Client: How does a binder cover two exposed tryptophans when the loops around them are full of acids and asparagines? That is the problem at this site on a leucine-rich repeat domain-containing protein from Leyella stercorea.

The target sequence, possibly a single domain, is: MFNKDKTTLIAYISKEKNYIIPNSVTNIGDGAFWDCESLTSINIPDGVTNIGNGAFLGCKLLTNINIPDGVTNIGNAAFCGCESLTSINIPNSVTAIGNWAFEECKNLPSKTKSDIINRFGKEAFDS

The starting 63-residue minibinder is: DEEFEEEEEEEEYEEKMAILLQLIDELLEIIEIMMESGHSKSERRRLKRRMRELEERKRELLQ

Consultant: It uses two helices. Binder Leu23, Ile24, Leu27, Leu54 and Lys58 surround target Trp34, while binder Met34, Met35 and Arg44 meet target Trp100. All structures and changes in binding here are computed predictions, not laboratory measurements. Each round is compared with the parent, the best design so far.

Client: What do Glu6Ser and Glu55Ala do to the binder?

Consultant: They give a predicted gain, and both are carried forward. On helix 2, Glu55 lies against target Trp34 and close to the like charge of Asp35. Alanine touches only Asp35, plausibly relieving repulsion. Loop position 6 has no steady contact either way, though its contribution is not isolated.

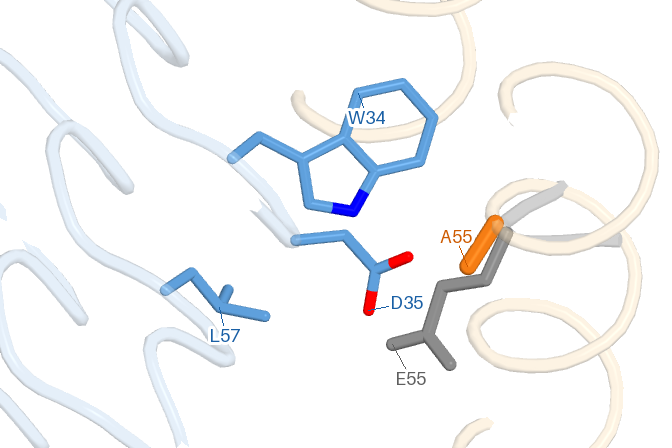
Glu55Ala beside target Trp34, Asp35 and Leu57, with the old side chain gray, the new one orange and target residues blue. Each close-up shows one of several predicted models, with close polar atoms joined by dashes; some don't hold up in repeat predictions, and the text doesn't count them.

Client: What about Glu2Pro with Leu20Phe?

Consultant: That scores below the parent. On helix 1, Leu20 only grazes target Ala11 and Ile13, whereas phenylalanine presses against both and Trp34. Loop position 2 stays unengaged. The ring may crowd the site, but the added contact does not itself explain the loss.

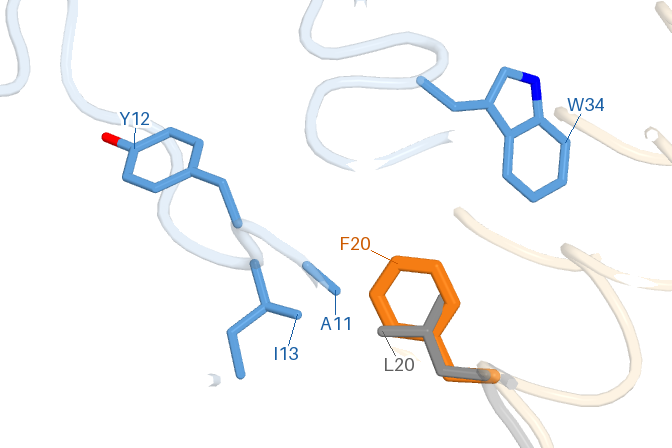
Leu20Phe near target Ala11, Ile13 and Trp34.

Client: And Leu28Ile, Met35Ser and Arg44Val?

Consultant: The trio is predicted to be beneficial and joins the parent. Met35 rests on target Asn99 and Trp100; serine instead hydrogen-bonds to Asn76 and makes a backbone hydrogen bond with Asn99, which seems to suit this polar edge. Binder position 44 trades a salt bridge to target Asp126 for nonpolar contact with Trp100, while position 28 stays against target Asp30 and Asn53. No single substitution can take the credit.

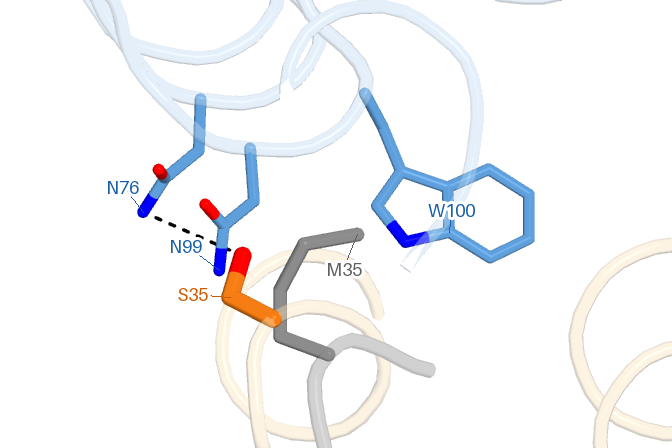
Met35Ser with target Asn76, Asn99 and Trp100.

Client: How do Glu3Asn, Ile24Lys and Leu47Tyr fare?

Consultant: They are predicted to be neutral, so the parent stays. Lys24 keeps isoleucine's contact with target Trp34, adds Gly31 and hydrogen-bonds to the Asp30 backbone. Its long hydrocarbon stem may stand in for isoleucine. Binder positions 3 and 47 have no lasting contact before or after.

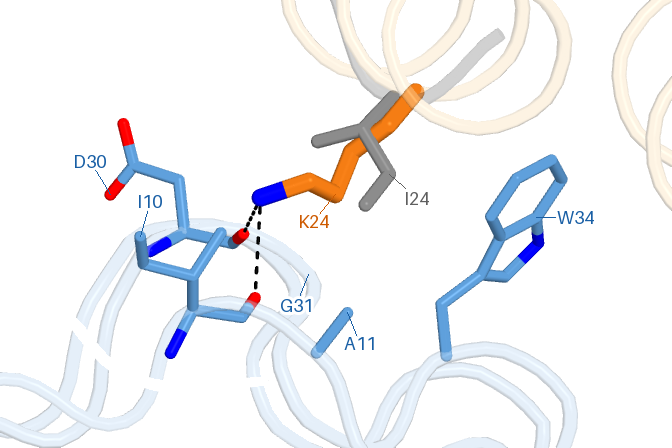
Ile24Lys with target Asp30, Gly31 and Trp34.

Client: What comes of Met51Ile and Gln63Pro?

Consultant: There is no appreciable predicted change. Ile51 settles against target Leu57, which methionine only brushes, and the previously free binder terminus edges toward target Lys15. Neither substitution is kept.

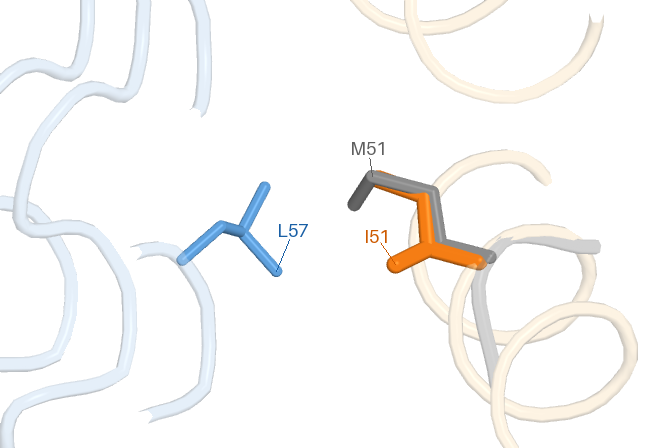
Met51Ile beside target Leu57.

Client: Suppose Gln63Pro comes with Met34Lys?

Consultant: The result is a predicted loss. Lys34 stays on target Trp100, adding a salt bridge to Glu103 and a hydrogen bond to Ser127, while binder Pro63 makes a backbone hydrogen bond to target Lys15. However, binder Val44 and Lys48 leave Trp100. With contacts both gained and lost, the cause is unclear.

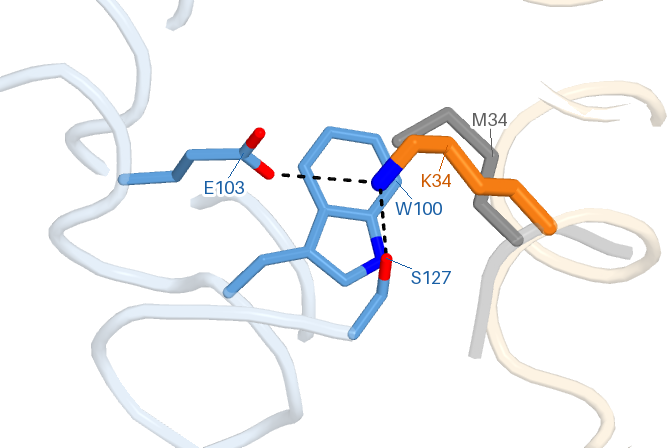
Met34Lys with target Trp100, Glu103 and Ser127.

Client: And Leu20Phe, Met34Lys and Lys41Arg together?

Consultant: They score below the parent. Phe20 again reaches target Trp34, and Lys34 again pairs with target Glu103 as binder Val44 and Lys48 lose Trp100. Position 41 remains out of steady contact. Either recurring substitution could contribute.

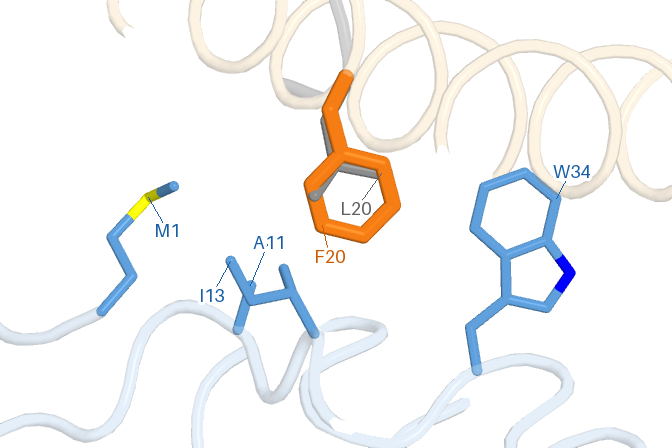
Leu20Phe among target Met1, Ala11, Ile13 and Trp34.

Client: What about two loop prolines, Ser37Pro and Gln63Pro?

Consultant: They score level with the parent. Position 37 holds no target contact in either form. Binder Leu62 and Pro63 gain backbone hydrogen bonds to target Lys15, without evident benefit.

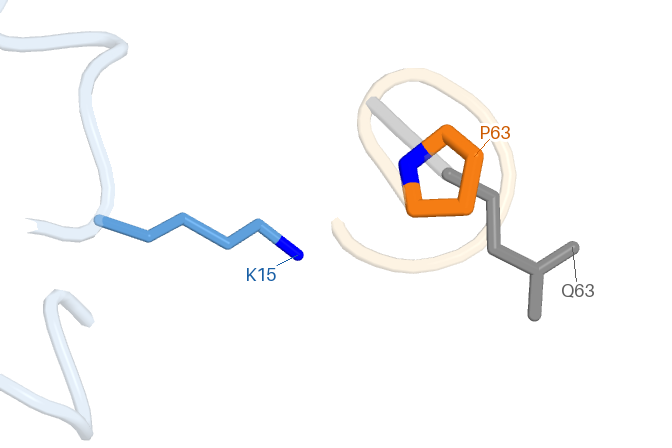
Gln63Pro beside target Lys15.

Client: How about Met17Arg, Leu27Ala and Ala55Tyr?

Consultant: That is a large predicted loss. In the parent, Met17 covers target Met1 and Ile13, Leu27 meets target Trp34, and Ala55 sits against target Asp35. The variant cannot be placed reliably, so its contacts are unknown. Charge in a nonpolar patch, less cover for the tryptophan and added bulk are all possible causes.

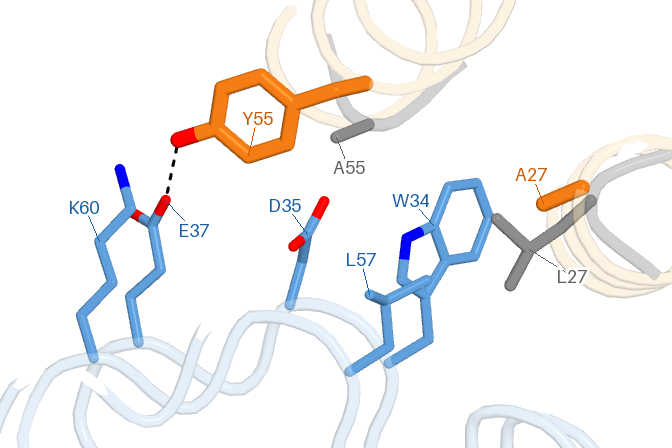
Ala55Tyr and Leu27Ala with target Trp34, Asp35, Glu37 and Leu57.

Client: What if Ile24Lys accompanies Met34Lys?

Consultant: The pair is predicted to be neutral. Both lysines keep their tryptophan contacts, with Lys24 bonding to the target Asp30 backbone and Lys34 to target Glu103 and Ser127. Binder Val44 and Lys48 leave Trp100 here too, so that shift alone cannot explain the earlier losses.

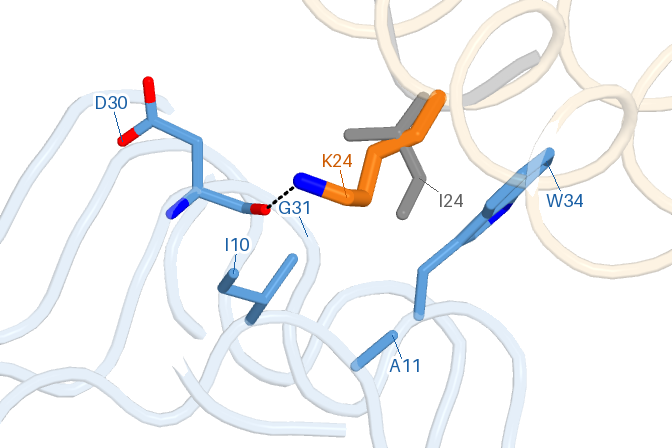
Ile24Lys among target Ile10, Asp30, Gly31 and Trp34.

Client: Where do Leu23Met, Ile28Asn and Ala55Leu land?

Consultant: They score far below the parent. Met23 retains target Trp34, Asn28 hydrogen-bonds to target Asp30 and Asn53 where isoleucine simply rests, and Leu55 extends from target Asp35 to Trp34. Meanwhile binder Tyr13 loses target Ile13, Ile24 loses Trp34, and Ser35 loses its bond to target Asn76. Such scattered losses suggest that the whole binder sits differently.

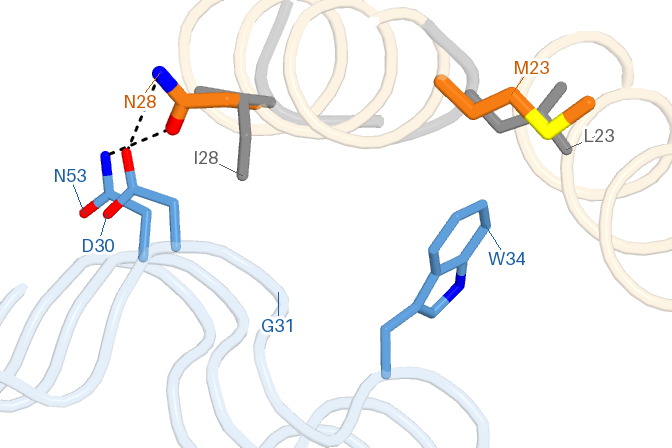
Ile28Asn and Leu23Met with target Asp30, Trp34 and Asn53.

Client: And Ile24Thr, Leu54Met and Arg59Ser?

Consultant: This round is predicted to be deleterious. Thr24 and Met54 both remain on target Trp34, and threonine adds a hydrogen bond to it, but binder Leu23 loses that ring. Ser59 gives up arginine's salt bridges to target Asp35 and Glu37. Leaving those acids unpaired is a plausible cost.

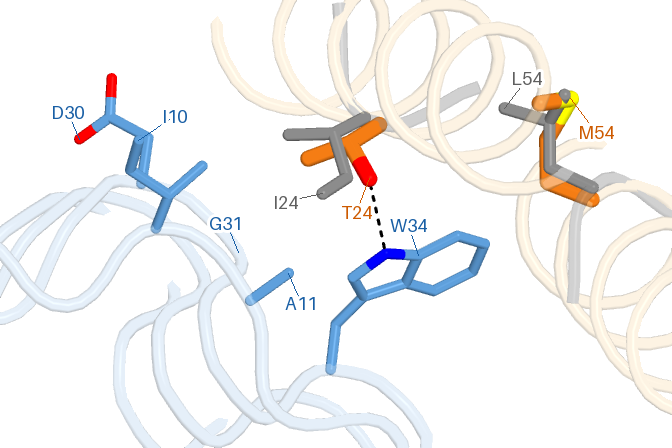
Ile24Thr and Leu54Met near target Gly31 and Trp34.

Client: What do Leu27Val and Val44Ile change?

Consultant: The prediction hardly moves. Position 27 still touches target Trp34 and position 44 target Trp100, so both appear to tolerate a small change in aliphatic size.

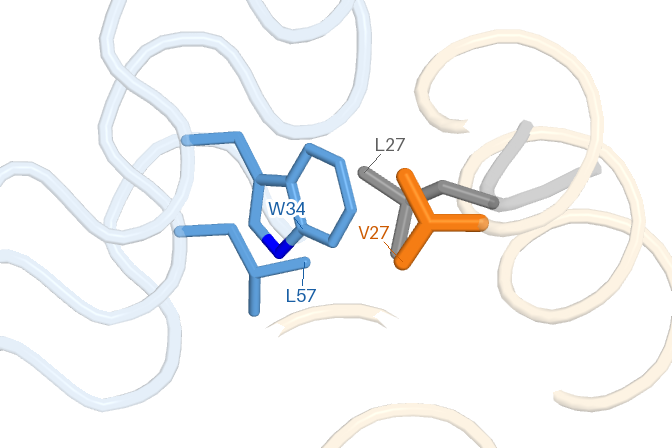
Leu27Val with target Trp34 and Leu57.

Client: How does Leu21Phe do with Met34Lys?

Consultant: It scores about the same as the parent. Phe21 keeps target Met1 and adds Ile10, while Lys34 keeps target Trp100 and adds the Glu103 salt bridge. Binder Ser35 switches its hydrogen bond from target Asn76 to Trp100, and binder Val44 leaves that ring. These exchanges may cancel.

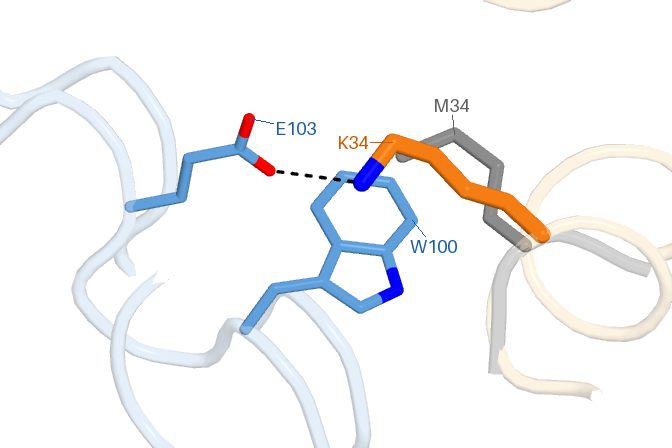
Met34Lys beside target Trp100 and Glu103.

Client: And Asp1Ser with Ile24Lys?

Consultant: Neither gain nor loss is predicted. Binder position 1 has no steady partner either way, and Lys24 again keeps target Trp34 while adding Gly31 and the Asp30 backbone. Lysine looks tolerated here, with no sign of an advantage.

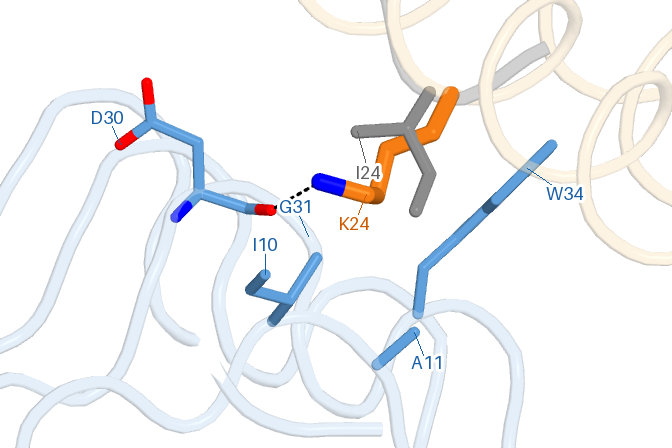
Ile24Lys near target Asp30, Gly31 and Trp34.

Client: What happens with Leu20Tyr, Ile24Leu and Val44Tyr?

Consultant: They bring a predicted loss. Tyr20 lies against target Ala11, Ile13 and Trp34, much as phenylalanine does. Position 24 slips from Trp34 to target Gly31, and Tyr44 stays on target Trp100. An aromatic residue at 20 may disturb the fit around Trp34, although it never appears alone.

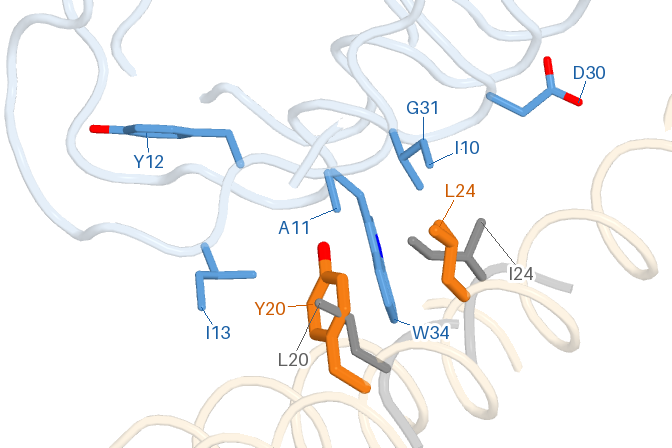
Ile24Leu and Leu20Tyr with target Ala11, Ile13, Gly31 and Trp34.

Client: What of Leu21Tyr, Ser35Gln and Arg59Lys?

Consultant: That combination scores below the parent. Tyr21 adds target Ile10 to its Met1 contact. Gln35 still bonds to target Asn76 but lacks the backbone bond to Asn99, and Lys59 pairs with target Glu37 but not Asp35. Arginine's broad charged group may span the acids better, and serine's short reach may suit the asparagines.

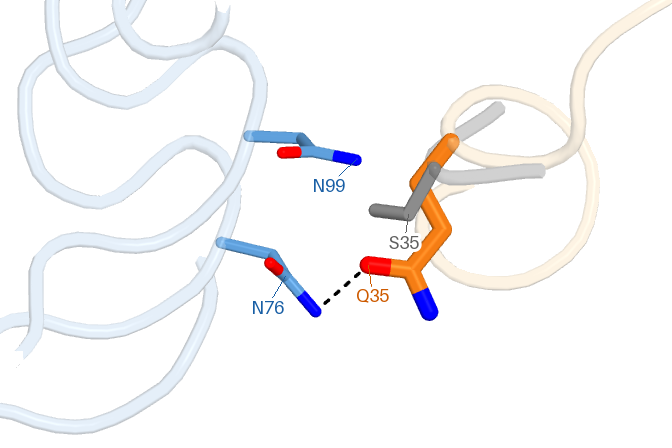
Ser35Gln with target Asn76 and Asn99.

Client: And Met17Ile, Leu21Phe and Ala55Met?

Consultant: They are predicted to be strongly deleterious. Ile17 keeps target Met1 but loses Ile13, Phe21 adds target Ile10, and Met55 spreads from target Asp35 onto Trp34 and Leu57. Every enlargement of Ala55 accompanies a large predicted loss, which suggests limited room, though other substitutions are always present.

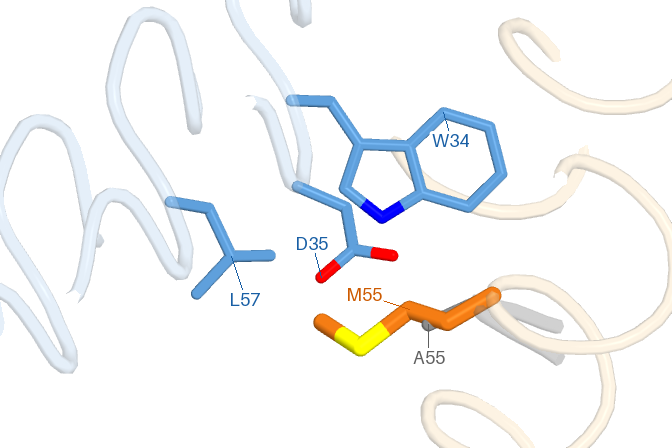
Ala55Met with target Trp34, Asp35 and Leu57.

Client: Which design is best overall?

Consultant: The one from round three, carrying Glu6Ser, Leu28Ile, Met35Ser, Arg44Val and Glu55Ala. It scores far above the start, with a confidently predicted interface.

Its sequence is: DEEFESEEEEEEYEEKMAILLQLIDELIEIIEIMSESGHSKSEVRRLKRRMRELAERKRELLQ

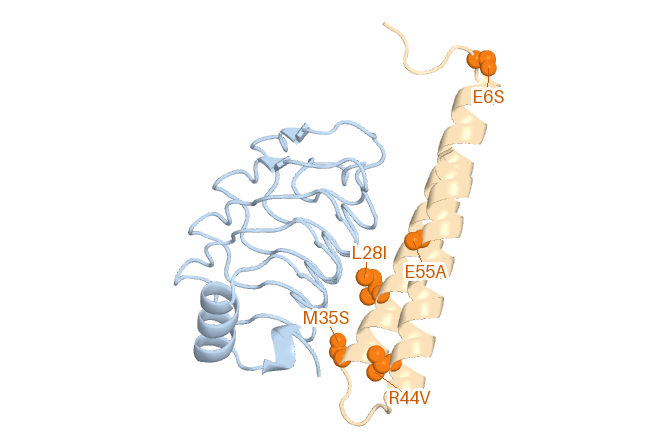
The final complex, with the target pale blue, the binder pale orange and side chains that differ from the start as orange spheres.

Client: So what does this target want from a binder?

Consultant: The predictions favor aliphatic cover for both tryptophans: binder Leu23, Ile24, Leu27 and Leu54 around target Trp34, and binder Met34 and Val44 on target Trp100. Binder Tyr13, Met17, Leu21 and Leu62 cover the target's Met1 and Ile13 patch, while binder Ile28 and Ile31 fill the middle.

At the rim, they favor polar partners. Binder Ser35 meets target Asn76 and Asn99, Lys48 pairs with target Glu103 and Glu104, Lys58 bonds to the target Trp34 backbone, and Arg59 spans target Asp35 and Glu37. Binder position 55 does best small and uncharged.

They argue against bulk or negative charge at 55 and aromatic rings at 20, and more tentatively against replacing Met17 or Arg59, all inferred from combined substitutions. Extra contacts alone are a poor guide, since many rounds add them without any predicted gain.